Mutating a minibinder against a Lutibacter STAS/SEC14 domain protein

The target is a STAS/SEC14 domain-containing protein from Lutibacter sp., with this sequence: MYSLISKYHILKENELIIEHHSGNLDIGSFINFKTTLSTDPSFSPNFNFIMDLRDVTFETSESDLKKYADFLTNSKKYKGKRKIAVITNTPNQVVSSVLFKQMYSNPSHIIEIFSTVNSALKWLQIEDLSVLKIKNAIESLKNTV

The starting design is a three-helix minibinder of 73 residues: EVTPSSPEERRVRIRRIARQFAEYQKKKGFSTGVDVESLEEIFYRVLEQLDEEDKDEFITELEKAVQKFIEKN

In silico complex, binder last:
């Protein structure tokens, strides 16, 4: 398994940020990615998120997940109100995501965990007209090197 | 040929896994009174989105992942 590779695409008209991650997720690399994302001119903390973790293996401890929770709590860039849909495929991804959701109880940042893109889009109330575009955008991130 | 578990049997297994994880959280001091029902709901929602033929293996692997995480931490 290789080091974390993280990509994102901001869909301003949908007020949506899509992330795709692959490889071994260490929390330092993940925080660096979140910092970089927050500097994008199109970034808004009030956009909803799709975090595609289906190609990730978590290398995180509970203390690492707490470090990420502290990062979000203290970040001026990640304030705001949003829904975060986490897409998972393996039990490793589910266990780590659920643990973080339980540790990070912030009523402004609603986290839910899914195993399909369609369920996440339904939960985010994405318009039928936008569904294909967003699914294609997610797939494009998966295939980009 | 393995006979698929019923929805009721799957729910029982998911709840047991949720209890194990909730007990772990209590022991670590993250939360007093971690809500087993909330954990069960999340696990079951993920399970229900899977293809039928994958569901029983997912539950088995989920139990292993929870145990492995508990042992590691």
């Amino acid at each position: 398994m290789y080091s974390l590779i993280s990509k994102y695409h901001i869909l301003k008209e949908n007020e949506l940020i899509i992330e795709h991650h692959s490889g071994n997720l260490d929390i330092g690399s993940f925080i660096n990615f979140k910092t970089t994302l927050s500097t994008d001119p199109s970034f808004s903390p009030n956009f909803n998120f799709i975090m595609d973790l289906r190609d990730v293996t978590f290398e995180t401890s509970e203390s690492d997940l707490k470090k990420y929770a502290d990062f979000l709590t203290n970040s001026k860039k990640y304030k705001g109100k949003r829904k975060i849909a986490v897409i998972t495929n393996t039990p490793n991804q589910v266990v780590s995501s659920v643990l973080f959701k339980q540790m990070y109880s912030n009523p402004s940042h609603i986290i839910e965990i899914f195993s399909t893109v369609n369920s996440a889009l339904k939960w985010l109330q994405i318009e039928d007209l936008s569904v294909l575009k967003i699914k294609n955008a997610i797939e494009s991130l998966k295939n980009t090197v | 040929e393995v006979t698929p578990s019923s929805p009721e049997e799957r729910r029982v297994r998911i709840r047991r896994i949720a209890r194990q994880f909730a007990e772990y959280q209590k022991k670590k001091g993250f939360s007093t009174g971690v809500d087993v029902e909330s954990l069960e709901e999340i696990f079951y929602r993920v399970l229900e989105q899977l293809d039928e033929e994958d569901k029983d293996e997912f539950i088995t692997e989920l139990e292993k992942a929870v145990q492995k995480f508990i042992e590691k931490n």

The site centers on a nonpolar helical surface of the target, made of Pro91, Val94, Val95, Val98 and Leu99. Glu62 lies on one flank, and on the other a strand and loop run from Glu112 to Thr116. Every structure and every effect on binding here is computed, not measured. Mutations are always in the binder, and each variant is built on and compared with the best design so far.

We begin with p.Ser38Asp, in helix 2, whose affinity probably stays level with the starting design. The serine only grazes target Gln102, and the aspartate finds no stable partner, so this position appears to contribute little. We keep the serine.

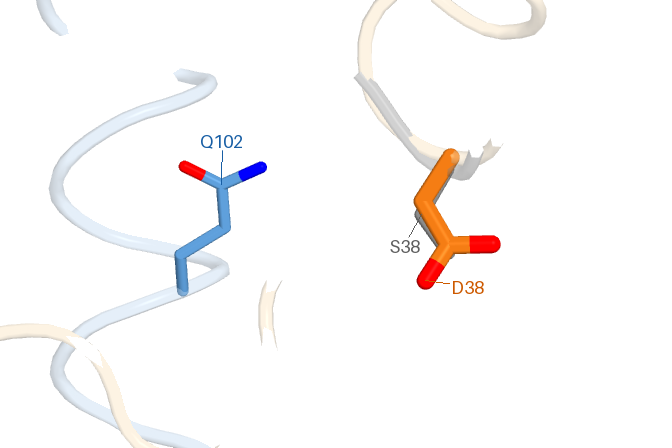
Here is p.Ser38Asp near target Gln102, with the old side chain gray, the new one orange and target residues blue. Throughout, dashed lines are the polar contacts of just the one model drawn; the text goes by what most predictions agree on, which may be fewer bonds.

Next come p.Phe43Ala and p.Val46Phe, both in helix 2, and the model says they weaken the interface. Phe43 rests on target Val94 and Val98, a contact that alanine loses. The ring at 46 still touches target Val94 but trades Ile113 and Phe114 for Thr88 and Asn89, while binder Leu39 and Ile42 lose packing too. Moving the bulk along the helix seems to spoil the fit, and we drop the pair.

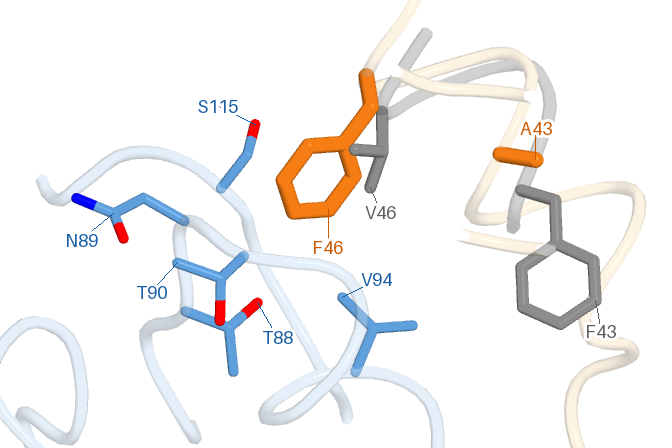
This shows p.Val46Phe and p.Phe43Ala near target Thr88, Asn89 and Val94, with the old binder overlaid on the new pose.

Now take p.Gln25Glu in helix 1 with p.Leu39Glu in helix 2. Against the starting design, the prediction is far worse. The original residues lie against target Leu99 and Gln102, respectively, but the variant cannot be placed reliably on the target. Burying two new negative charges could be costly, though we cannot separate their effects. Neither stays.

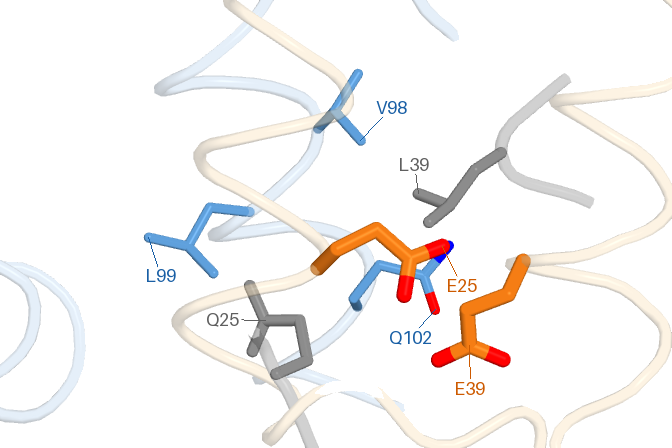
Here p.Gln25Glu and p.Leu39Glu are overlaid on the earlier pose, near target Val98, Leu99 and Gln102.

With p.Gln25Met in helix 1 and p.Lys72Arg in helix 3, predicted binding improves. Methionine keeps the glutamine's contact with target Leu99 and adds Gln102, while neither residue at 72 holds on to the target. A flexible, nonpolar side chain plausibly suits the leucine surface, but the two mutations arrive together, so the credit is uncertain. This becomes the best design so far.

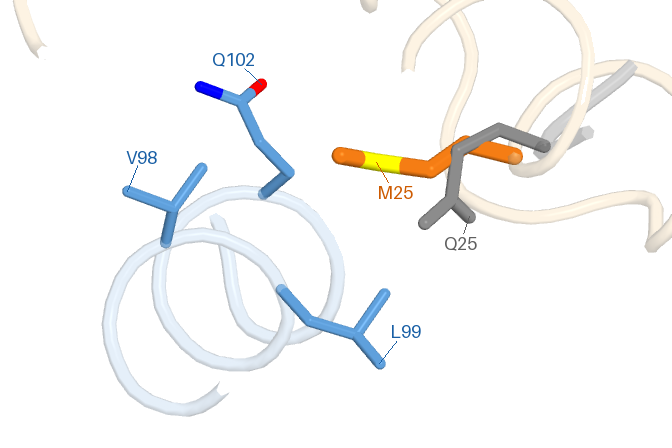
Here is p.Gln25Met beside target Val98, Leu99 and Gln102.

We try p.Leu39Ser in helix 2 with p.Ala65Lys in helix 3, and modelled binding drops sharply. Leu39 had leaned on target Gln102 and Ala65 on Pro91; now no convincing complex emerges. Serine removes nonpolar bulk, while lysine puts a long, charged chain where a methyl group sat. Either could be responsible, and we discard both.

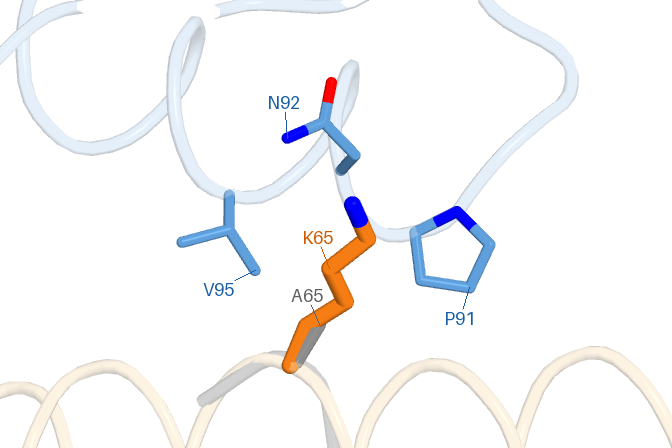
The earlier pose is shown with p.Ala65Lys overlaid, near target Pro91, Asn92 and Val95.

For p.Val34Pro, in the loop between helices 1 and 2, expected affinity decreases greatly. Valine only brushes target Gln102, yet with proline the model finds no dependable binding arrangement. So light a contact cannot explain that, and perhaps proline distorts the loop that positions the helices. Valine stays.

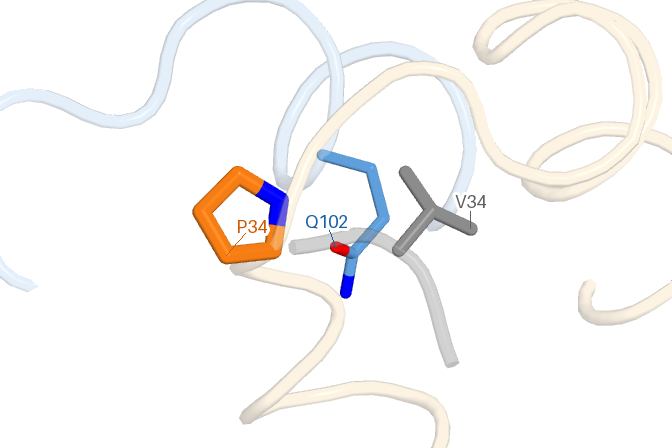
Here p.Val34Pro is overlaid on the earlier pose, beside target Gln102.

With p.Arg45Gln, in helix 2, affinity probably sinks far below the best design so far. Arginine forms a salt bridge with target Glu112, hydrogen-bonds to the backbone of Ile113 and lies against Phe114. The shorter, neutral glutamine has only a backbone hydrogen bond with target Ser115, and binder Ile42 and Val46 lose contacts as well. Arginine's charge and reach appear to secure this flank, so we retain it.

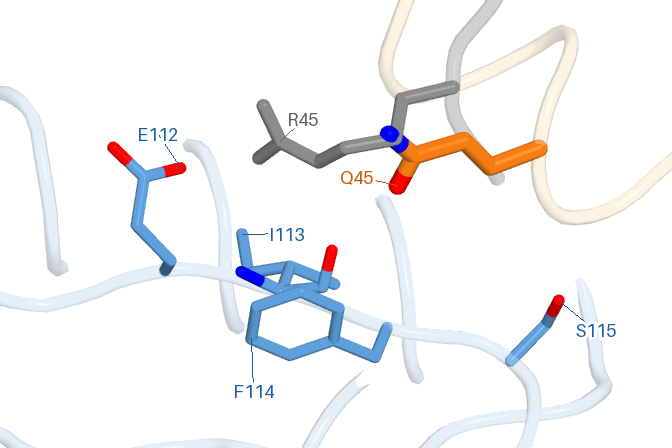
This is p.Arg45Gln facing target Glu112, Ile113, Phe114 and Ser115.

Back in the loop, the model says p.Val34Thr greatly weakens the interface. The faint touch on target Gln102 disappears and the binder shifts, costing binder Gln49 its hydrogen bond to target Ser119 and binder Phe58 its packing on target Val94. Threonine is about valine's size, so its polarity may be what unsettles the loop. We leave it behind.

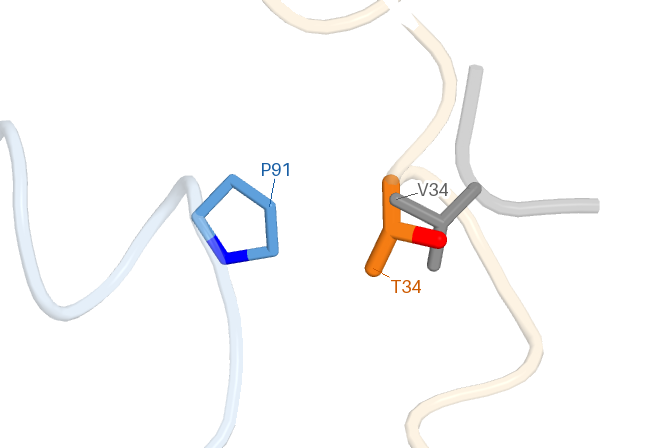
Here is p.Val34Thr with target Pro91 drawn and the old binder overlaid on the new pose.

Compare p.Glu61Gly, in helix 3, with the best design so far, and the prediction is better. Glutamate sits against target Pro91, which glycine hardly reaches, but binder Leu62 now meets target Val94 and binder Ala65 meets Val95. Although glycine usually destabilizes helices, removing this charged side chain may let helix 3 settle onto the nonpolar surface. We carry it forward.

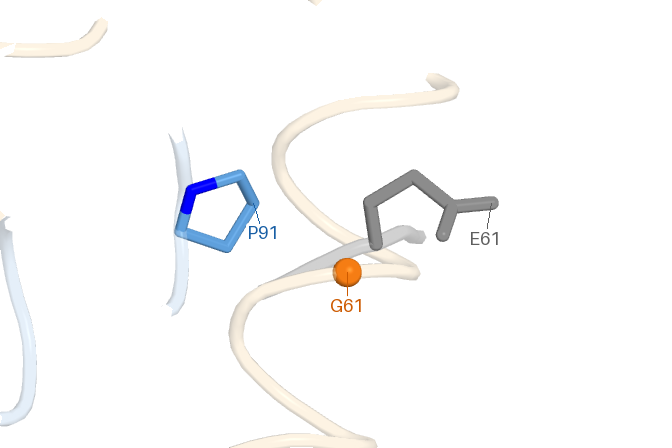
Here is p.Glu61Gly next to target Pro91.

With p.Ser38Asp on this new background, predicted binding holds. Neither side chain engages the target from this spot in helix 2, which probably explains why the charge is tolerated. Serine remains.

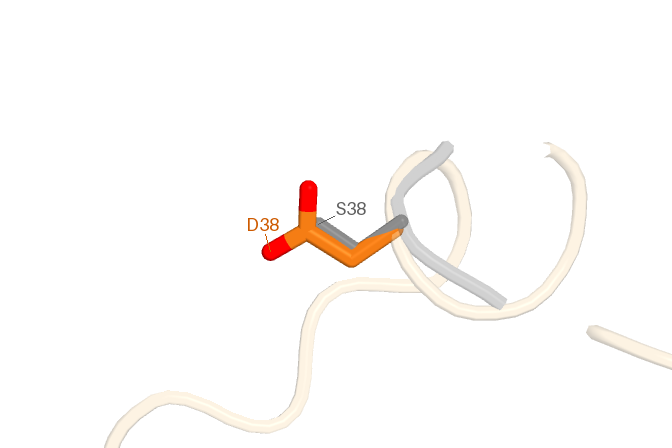
This shows p.Ser38Asp, with no target residue near enough to draw.

We try p.Gln49Glu in helix 2 with p.Gly61Glu in helix 3, and computed binding drops. Like glutamine, Glu49 hydrogen-bonds to target Ser115, Thr116 and Ser119, though it no longer lies against Phe114. Restored Glu61 returns to target Pro91, and binder Leu62 loses target Val94. Since this undoes a gain we saw in isolation, position 61 is the likelier cause. The pair is not kept.

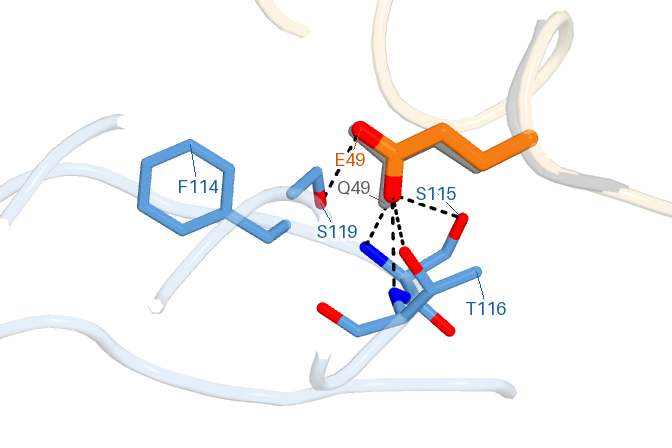
Here is p.Gln49Glu among target Phe114, Ser115, Thr116 and Ser119.

For p.Val34Ala in the loop with p.Arg72Leu in helix 3, expected affinity is maintained. Ala34 nestles against target Gln102 and forms a backbone hydrogen bond with it, while Leu72 gives up arginine's marginal contacts with target Thr60 and Ser61. In this pairing, the loop seems to accept a small nonpolar residue where it did not accept proline or threonine. The best design so far stands.

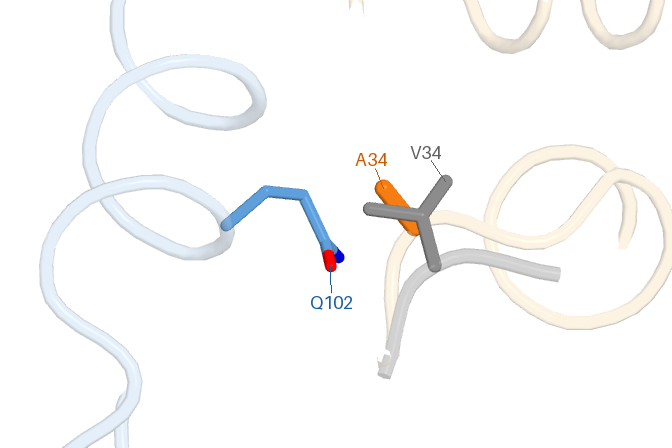
This is p.Val34Ala beside target Gln102.

With p.Gln49Met in helix 2 and p.Leu62Val in helix 3, affinity probably falls far below the best design so far. The model no longer settles on a trustworthy complex. Methionine cannot reproduce glutamine's hydrogen bonds to target Ser115, Thr116 and Ser119, and valine may be too short to cover Pro91 and Val94 as leucine does. We cannot apportion the loss, and we keep neither.

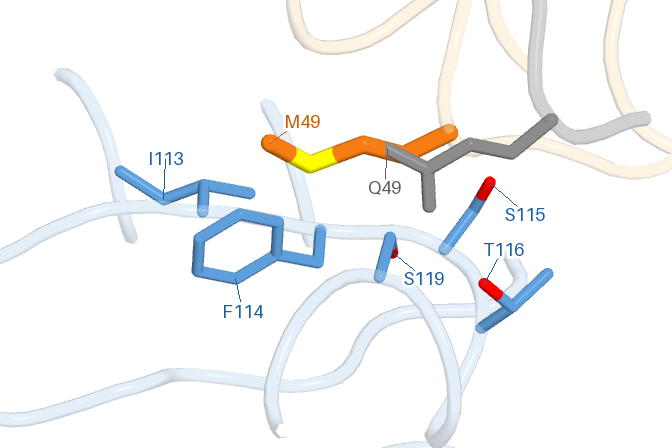
Here p.Gln49Met is overlaid on the earlier pose, near target Phe114, Ser115, Thr116 and Ser119.

The model says p.Tyr24Met, in helix 1, leaves the interface about as strong. The tyrosine's hydrogen bond to target Glu62 goes, methionine makes no lasting contact, and binder Phe69 slips off target Val95. That hydrogen bond seems dispensable, perhaps because water can replace it. With no gain, tyrosine stays.

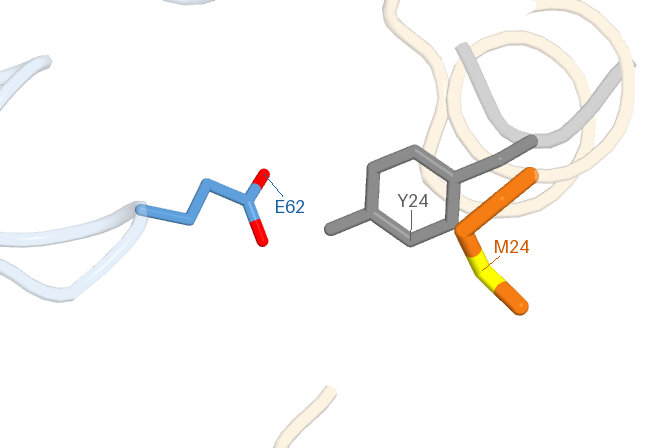
Here is p.Tyr24Met near target Glu62.

Set p.Tyr24Phe in helix 1 and p.Phe69Ile in helix 3 against the best design so far, and the prediction is about equal. Phe24 lacks the hydroxyl that bonds to target Glu62, and only skims Leu99. Ile69 covers target Val95 and Leu99 as phenylalanine did, suggesting that nonpolar bulk matters more there than an aromatic ring. We adopt neither.

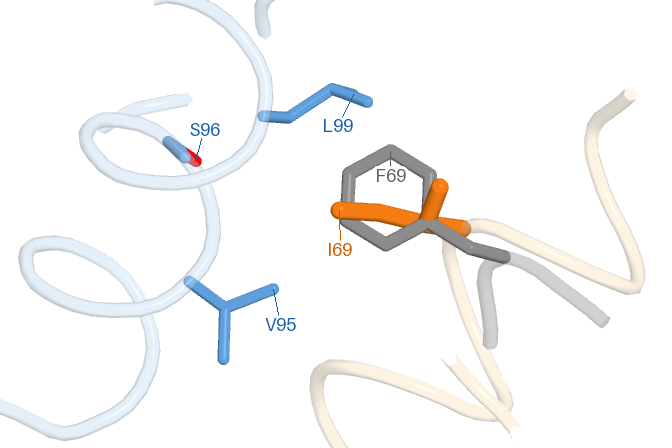
This shows p.Phe69Ile by target Val95, Ser96 and Leu99.

With p.Phe21Leu in helix 1 and p.Gln49Glu in helix 2, predicted binding improves. Leucine keeps target Leu99 but releases Val95 and Val98, while binder Tyr24 gains target Leu99 and binder Met25 gains Val98. Glu49 now simply rests on target Thr116, without glutamine's hydrogen bonds. The smaller leucine may let its neighbors pack better, but the contacts do not clearly explain the gain, and neither mutation is tested alone. This becomes the best design so far.

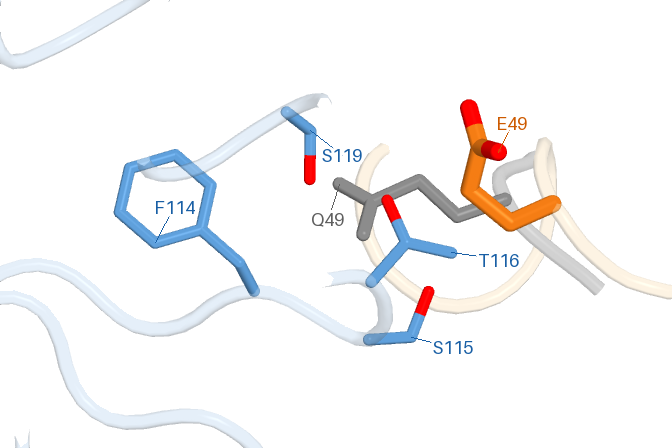
Here is p.Gln49Glu near target Phe114, Ser115, Thr116 and Ser119.

We try p.Phe58Leu, in helix 3, and modelled binding holds about steady. The ring spans target Thr90, Pro91 and Val94, whereas leucine reaches only Pro91. Contacts elsewhere are both gained and lost, which may even things out. Phenylalanine stays.

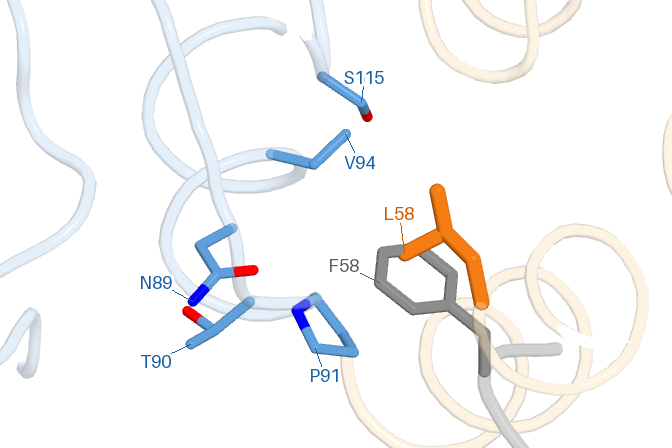
This is p.Phe58Leu near target Thr90, Pro91 and Val94.

The best design overall therefore carries p.Phe21Leu, p.Gln25Met, p.Gln49Glu, p.Glu61Gly and p.Lys72Arg. It is predicted to bind far better than the starting design, with a confidently modelled interface.

Its sequence is: EVTPSSPEERRVRIRRIARQLAEYMKKKGFSTGVDVESLEEIFYRVLEELDEEDKDEFITGLEKAVQKFIERN

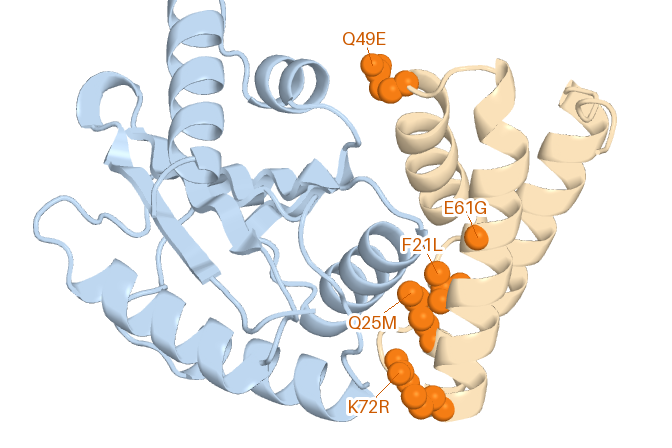
The whole final complex has the target in pale blue, the binder in pale orange and the side chains that differ from the start as orange spheres.

So what does this target want? The predictions favor nonpolar coverage of its central helical surface. Binder Leu21, Met25, Phe30 and Phe69 gather around target Leu99, binder Ile42, Phe43 and Val46 cover target Val98 and Val94, and binder Phe58 and Leu62 meet target Pro91. Aliphatic side chains serve about as well as rings at 58 and 69. On the flanks, the clearest preference is for binder Arg45, paired with target Glu112. Binder Lys28 pairs with target Glu62, though we never vary it, and the hydrogen bond from binder Tyr24 looks optional.

The predictions also favor glycine over glutamate at binder position 61, and valine or alanine over proline or threonine at 34. Less certainly, because the evidence comes from paired mutations, they favor keeping 49 polar, 39 nonpolar and 65 small, and they argue against glutamate at 25, shortening Leu62 or moving bulk from 43 to 46.